User: The target is an IS30 family transposase from Bacillota, possibly just one domain of it: MRKAALNNLKGRSIEQRPEEVKKRDEYGNWEMDSVVGSGKACLLVLTERKTRQEKIFKMNNKTQEEVKKVIDRIEREYKDEFSNIFKSITMDNGGEFLNKDGIERTCLKDGKRRTTCYYAHPYSAWERGSNEVANKLIRRFVPKGTNIDKLKESEIKRIENWINNYPRRMFGYKSANQMVI
The starting design is a 66-residue minibinder: DEKELEEIFEFLKELAKNYTKKELKNQARVKLEYYKEVKDKDEESKPYAKMLLKEYKYFKKEVKKR

Predicted complex (target, then binder):
């Protein structure tokens, strides 16, 4: 049993998500995951549950510090709008995700909460969700064992744009970008 | 959808221009694994399965060139 999964007993469980988050009816509820390669670098992937909008970032390594840096970067871009765009973030109990306060607390103000984190159950069967679908699309571009250290920011943006413009049968073949209002 | 699959394949070729022989071998192996997972899944997966095999063959040929 991984130590990180056992240590996250204090996190909010996915069952504690409000009904509107569970239904995928409201924009602003994201699933977060990491995509590993053969080197130290990995991708941080956020998938919006209603629209399947993707945001993909390179992390230098799979650590809590790198996750926090990415979330802080996103907040600096969106500023006061961050909380409206990222109302919640759900993730597994991976060690890189266990700094709940680092993810939830704004980097722009006196430590106020910028989002609400929820955690999947430790080591039970929850591989299914928006992240599972998103990871399969990303893996078409970044197959298992790819050295992500060699992946350029411009190439990551191309993947992100492709995925966000990909026609999806569940939306009558509209893309994630077409679903975002 | 088949247009989208071709776009992905062209992107993969661009990324692979500077891959080592070891990295190309990994790409071939993974594409074969993906093919095996989807080849008998359903009718809608058949174009993707066909493309995966095409990608596999491409990476195998590239290994021989490096």
């Amino acid at each position: 049993m991984r130590k990180a999964a056992l240590n996250n007993l204090k996190g909010r469980s996915i069952e504690q998500r409000p009904e509107e988050v569970k239904k995928r009816d409201e924009y602003g509820n994201w699933e977060m995951d990491s995509v590993v390669g053969s080197g130290k670098a990995c991708l941080l992937v956020l998938t919006e549950r209603k629209t399947r909008q993707e945001k993909i970032f390179k992390m230098n390594n799979k650590t809590q510090e790198e996750v926090k840096k990415v979330i802080d970067r996103i907040e600096r871009e969106y500023k006061d709008e961050f909380s409206n765009i990222f109302k919640s973030i759900t993730m597994d109990n991976g060690g890189e995700f266990l700094n709940k306060d680092g993810i939830e607390r704004t980097c722009l103000k006196d430590g106020k909460r910028r989002t609400t984190c929820y955690y999947a159950h430790p080591y039970s069967a929850w591989e299914r969700g928006s992240n599972e679908v998103a990871n399969k699309l990303i893996r078409r571009f970044v197959p298992k064992g790819t050295n992500i250290d060699k992946l350029k920011e411009s190439e990551i943006k191309r993947i992100e744009n492709w995925i966000n413009n990909y026609p999806r049968r569940m939306f009558g073949y509209k893309s994630a970008n077409q679903m975002v209002i | 959808d088949e247009k989208e699959l071709e776009e992905i394949f062209e992107f993969l070729k661009e990324l692979a221009k500077n891959y080592t022989k070891k990295e190309l071998k990994n790409q071939a192996r993974v594409k074969l694994e993906y093919y095996k997972e989807v080849k008998d899944k359903d009718e809608e997966s058949k174009p993707y399965a066909k493309m995966l095999l095409k990608e596999y063959k491409y990476f195998k040929k590239e290994v021989k060139k490096r």
How does it sit?

Advisor: The binder's first helix lies against target F141, R158, I159 and W162. Its second follows the target loop from P143 to T146, and its third reaches target R140 and R169. All structures here, and every gain, loss or tie in binding, are computed rather than measured. The best design so far serves as the parent for each variant.

User: Binder K41 sits in a loop, near the like charge of target K136. Might the K41Y variant be expected to bind more poorly?

Advisor: Yes, poorer binding is expected. The variant has no reliable pose, and the contacts don't explain why removing a possible repulsion hurts.

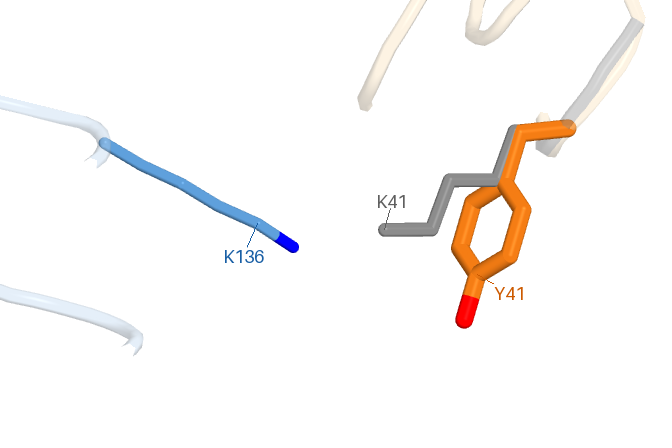
K41Y near target K136, with the old side chain gray, the new one orange and target residues blue. Here and below, any dashes link polar atoms that lie close in one sampled model; the text goes by what most predictions agree on, which may be fewer bonds.

User: Binder F11, in the first helix, rests against target F141, R158 and I159. Does F11A disrupt association?

Advisor: Yes, association is predicted to be badly disrupted, with no clear placement. Alanine probably leaves a gap where the ring fills a hydrophobic patch.

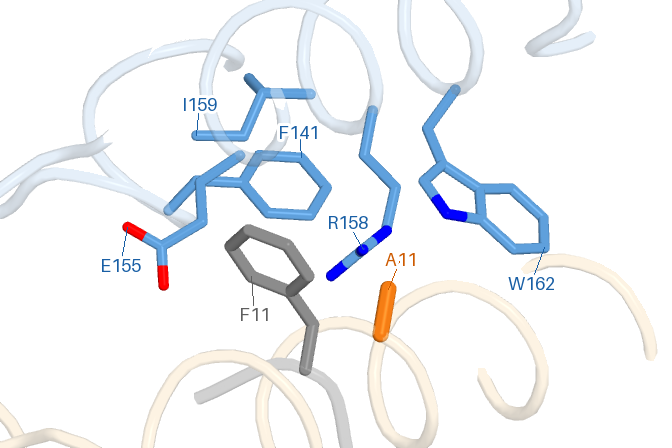
F11A with target F141, E155, R158, I159 and W162.

User: What does F11Y, at the same patch, do to binding?

Advisor: It greatly weakens predicted binding and leaves the pose uncertain. The ring survives, but its added hydroxyl may lack room or a hydrogen-bond partner.

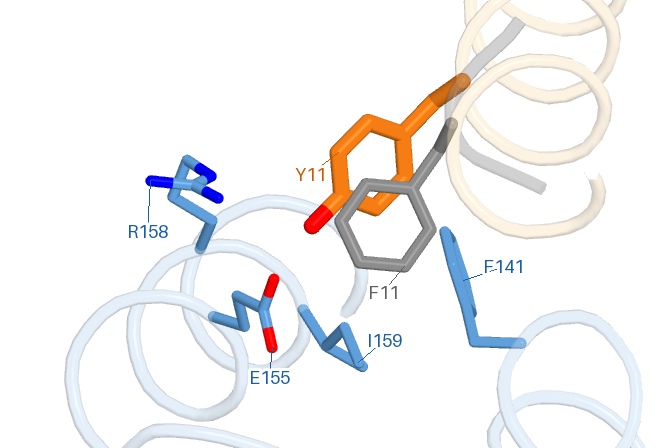
F11Y with target F141, E155, R158 and I159.

User: Back beside target K136, could you check whether K41R gives the target a stronger partner than the parent?

Advisor: No, an equivalent one is predicted, so the parent stays. R41 makes no lasting target contact, and binder V30 loses touch with target P143. This loop may simply tolerate a flexible, charged side chain better than a ring.

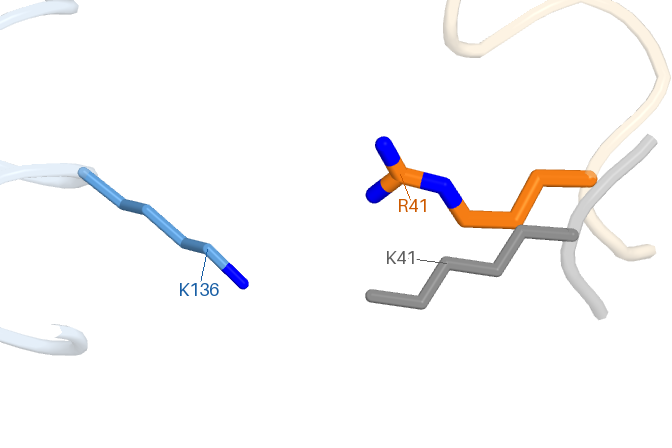
K41R near target K136.

User: Binder T20, in a loop, only grazes target K150. Is my colleague right that T20I binds more poorly?

Advisor: Yes, far more poorly in the predictions, and without a dependable pose. So faint a contact doesn't explain that. Threonine's hydroxyl may help stabilize the turn into the binder's second helix.

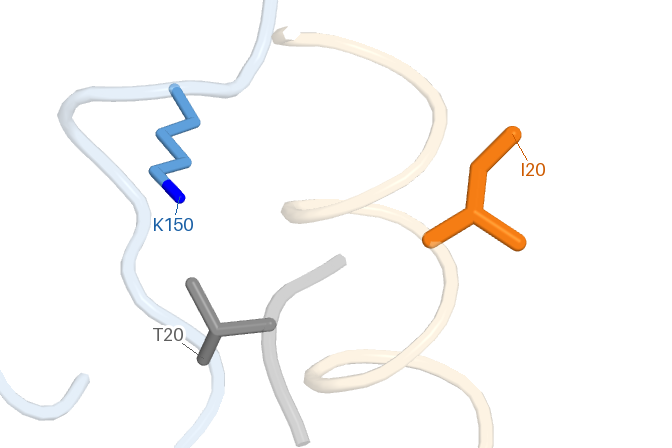
T20I near target K150.

User: Binder Y48, in the third helix, leans on target R140. Might Y48W be expected to bind more poorly?

Advisor: Yes, weaker binding is expected, and its position on the target is unresolved. Aromatic rings often stack well on arginine, but tryptophan may be too bulky here.

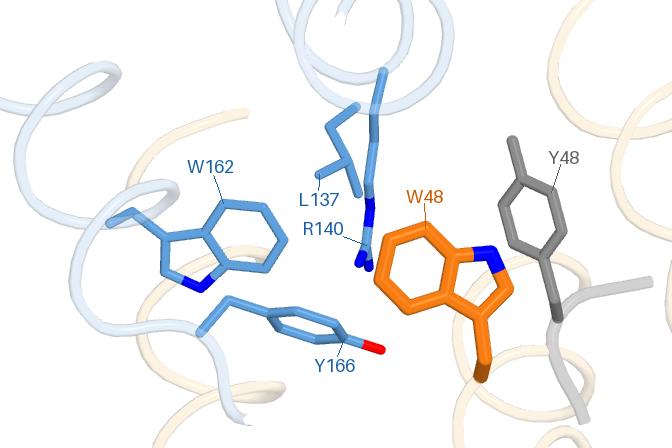
Y48W with target L137, R140, W162 and Y166.

User: Binder E23, in the second helix, forms a salt bridge with target K150. Does E23M disrupt association?

Advisor: Yes, modelled association suffers, and no convincing pose emerges. Uncharged methionine cannot keep the salt bridge, which is the likely cost.

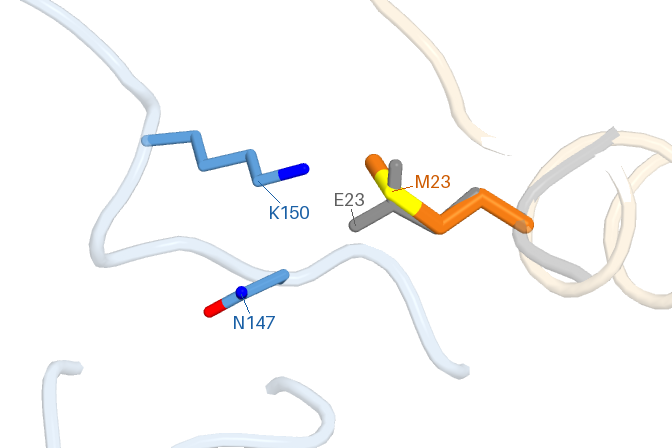
E23M with target N147 and K150.

User: Binder L15, in the first helix, touches target L151 and E155. What does L15F do to binding?

Advisor: It sharply weakens predicted binding, with no trustworthy placement. Phenylalanine is also hydrophobic, so its larger, rigid shape is the probable trouble.

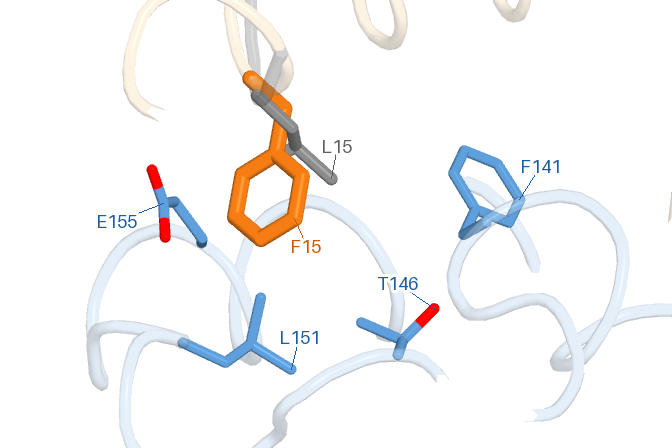
L15F with target F141, T146, L151 and E155.

User: Binder E4, early in the first helix, lies against target W162 and Y166. Could you check whether E4H makes a stronger partner?

Advisor: Yes, a stronger one is predicted, and it becomes the parent. H4 keeps both contacts and also reaches target P167. This surface of rings probably suits a largely neutral side chain better than a carboxylate.

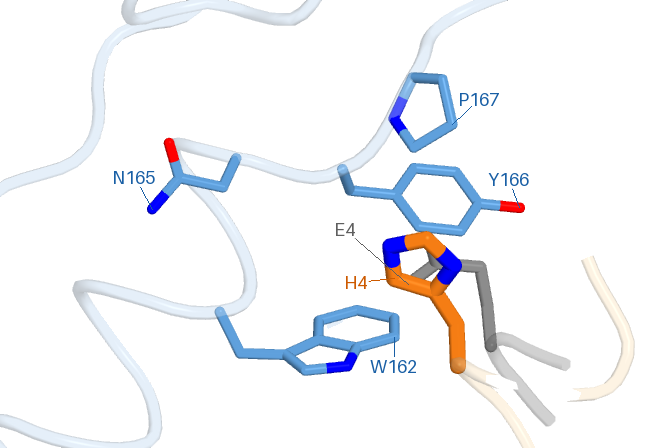
E4H with target W162, N165, Y166 and P167.

User: In the starting design, binder Y34 in the second helix covers target P143 and hydrogen-bonds to the backbone of K144. Is it true that adding Y34F makes the parent bind more poorly?

Advisor: Yes, much more poorly by prediction, and the pose becomes doubtful. Only the hydroxyl is removed, so that group seems important, possibly through hydrogen bonding.

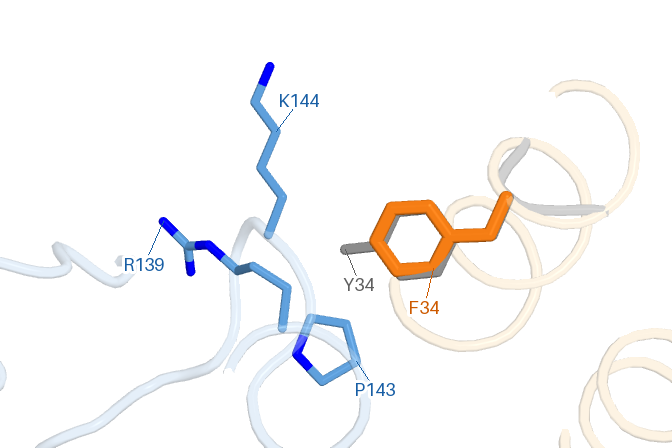
Y34F with target R139, P143 and K144.

User: Binder L5, in the first helix, just brushes target R140. Might L5G be expected to bind more poorly?

Advisor: Yes, poorer binding is expected. G5 has no consistent target contact. Binder F11 gains contact with target W162 and binder E55 forms a salt bridge with target R140, but binder E7 loses its hydrogen bond to W162 and binder L15 leaves target L151. Glycine may loosen the helix.

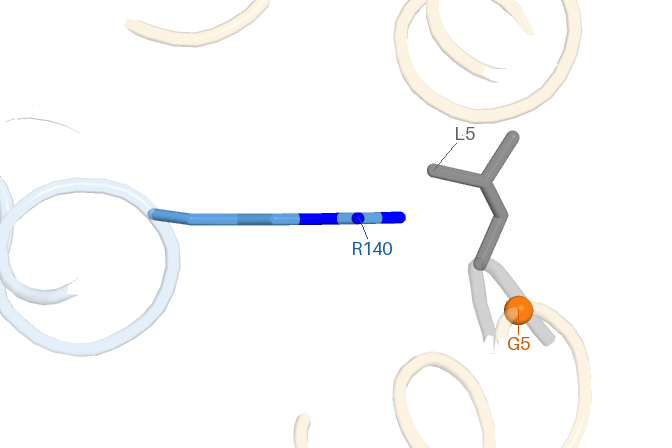
L5G near target R140.

User: In this parent, binder F11 contacts target F141, E155, R158 and I159. Does F11Q disrupt association?

Advisor: Yes, severe disruption is predicted, with no settled pose. Together with alanine and tyrosine, this suggests the site needs a large, wholly nonpolar side chain.

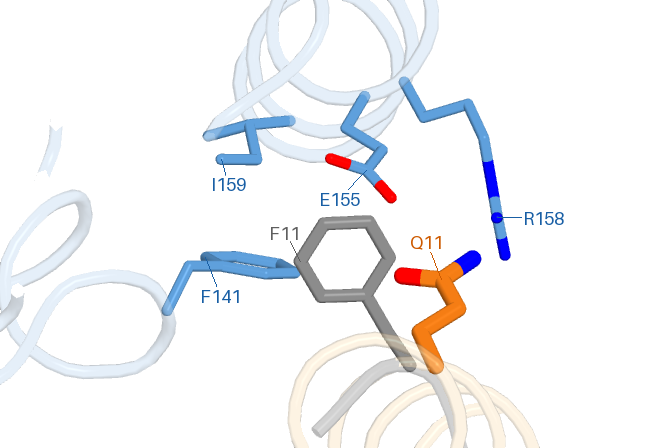
F11Q with target F141, E155, R158 and I159.

User: Binder I8, in the first helix, nestles against target R140, F141 and W162. What does I8V do to binding?

Advisor: It strengthens predicted binding, so the parent now carries E4H+I8V. V8 keeps the same neighbors, while binder H4 gains a backbone hydrogen bond to target W162 and binder E7 settles against that tryptophan. The smaller side chain may let the helix sit closer.

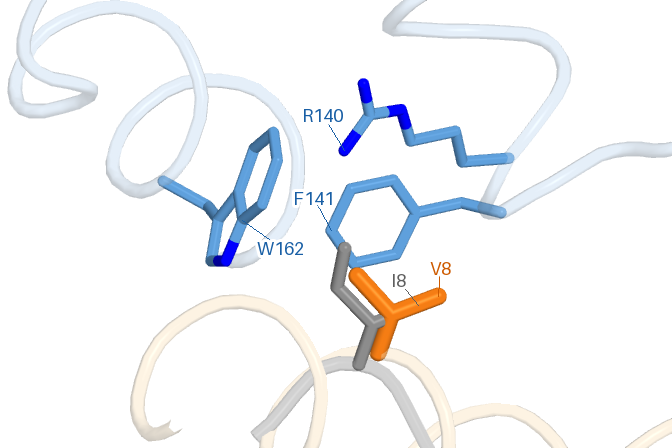
I8V with target R140, F141 and W162.

User: Besides that backbone bond, binder H4 touches target W162, Y166 and P167. Could you check whether H4M makes a stronger partner?

Advisor: Yes, a stronger one is predicted, and it is carried forward. M4 makes the same contacts, so they don't explain the gain. Flexible, nonpolar methionine may fit these rings more closely than histidine or glutamate.

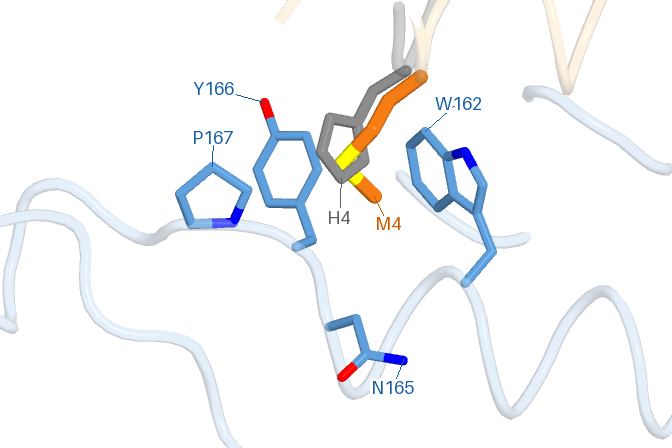
H4M with target W162, N165, Y166 and P167.

User: Binder Y34 now lies against target R139 and P143. My colleague thinks Y34F binds more poorly than this parent. Is that true?

Advisor: Yes, predicted binding again falls steeply, with no reliable placement. This parent shows no hydrogen bond from Y34 to target K144, so that bond cannot be the whole explanation. The hydroxyl seems to matter for reasons the contacts leave open.

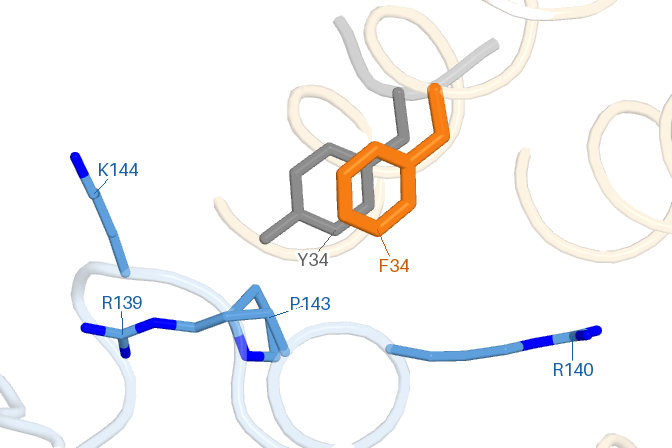
Y34F with target R139, R140, P143 and K144.

User: Binder K31, in the second helix, hydrogen-bonds to the backbone of target R140. Might K31M be expected to bind more poorly?

Advisor: Yes, far poorer binding is expected. M31 merely rests against R140, and the binder shifts. Binder Q27 now bonds to R140's backbone, and binder Y34 touches target K136 and bonds to its backbone. However, binder M4 loses its bond to target W162 and its contact with Y166, and binder V8 leaves R140. Lysine's amine probably anchors the pose in a way methionine cannot.

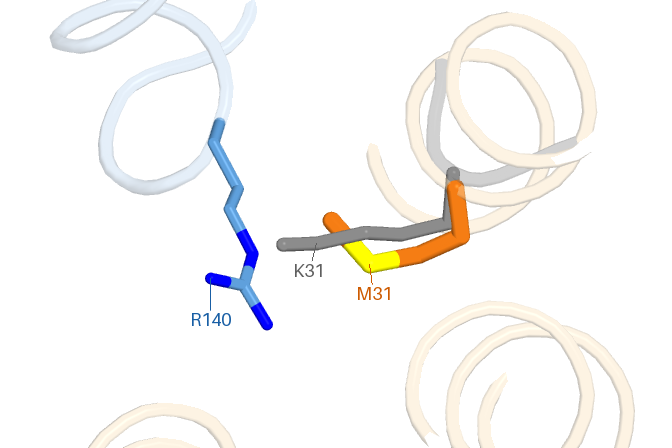
K31M with target R140, with the old binder laid onto the new pose.

User: Which design comes out best overall?

Advisor: The one with E4M+I8V relative to the start. It is predicted to bind far better, and its modelled interface is confident.
Its sequence is: DEKMLEEVFEFLKELAKNYTKKELKNQARVKLEYYKEVKDKDEESKPYAKMLLKEYKYFKKEVKKR

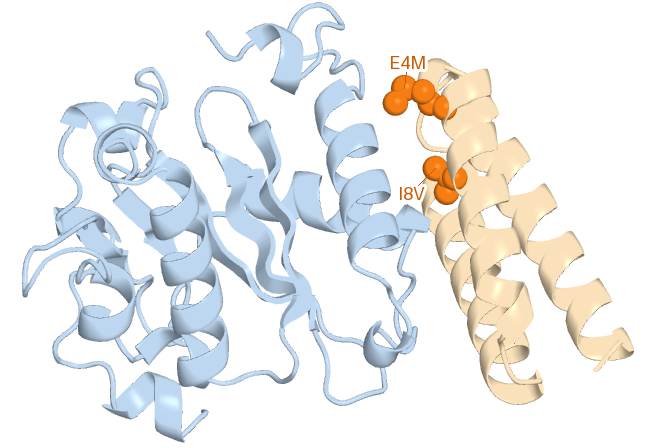
The final complex, with the target pale blue, the binder pale orange and the side chains that differ from the start as orange spheres.

User: What does this target want from a binder?

Advisor: The predictions favor a closely fitted, nonpolar face on the binder's first helix: methionine at 4 against target W162, Y166 and P167, compact valine at 8 against F141 and W162, phenylalanine at 11 against F141 and I159, and leucine at 15 against L151.

Elsewhere on the binder, they favor glutamate at 23 for target K150, lysine at 31 for the backbone of R140, and tyrosines at 34 and 48 against P143 and R140 respectively. Salt bridges from binder E14 to target R158, and from binder D42 and E44 to target R169, also appear but are untested.

They argue against shrinking binder F11 or making it polar, adding bulk at 15 or 48, removing the hydroxyl at 34, and putting methionine at 23 or 31. Even positions with little target contact need care, since glycine at 5, isoleucine at 20 and tyrosine at 41 all weaken predicted binding.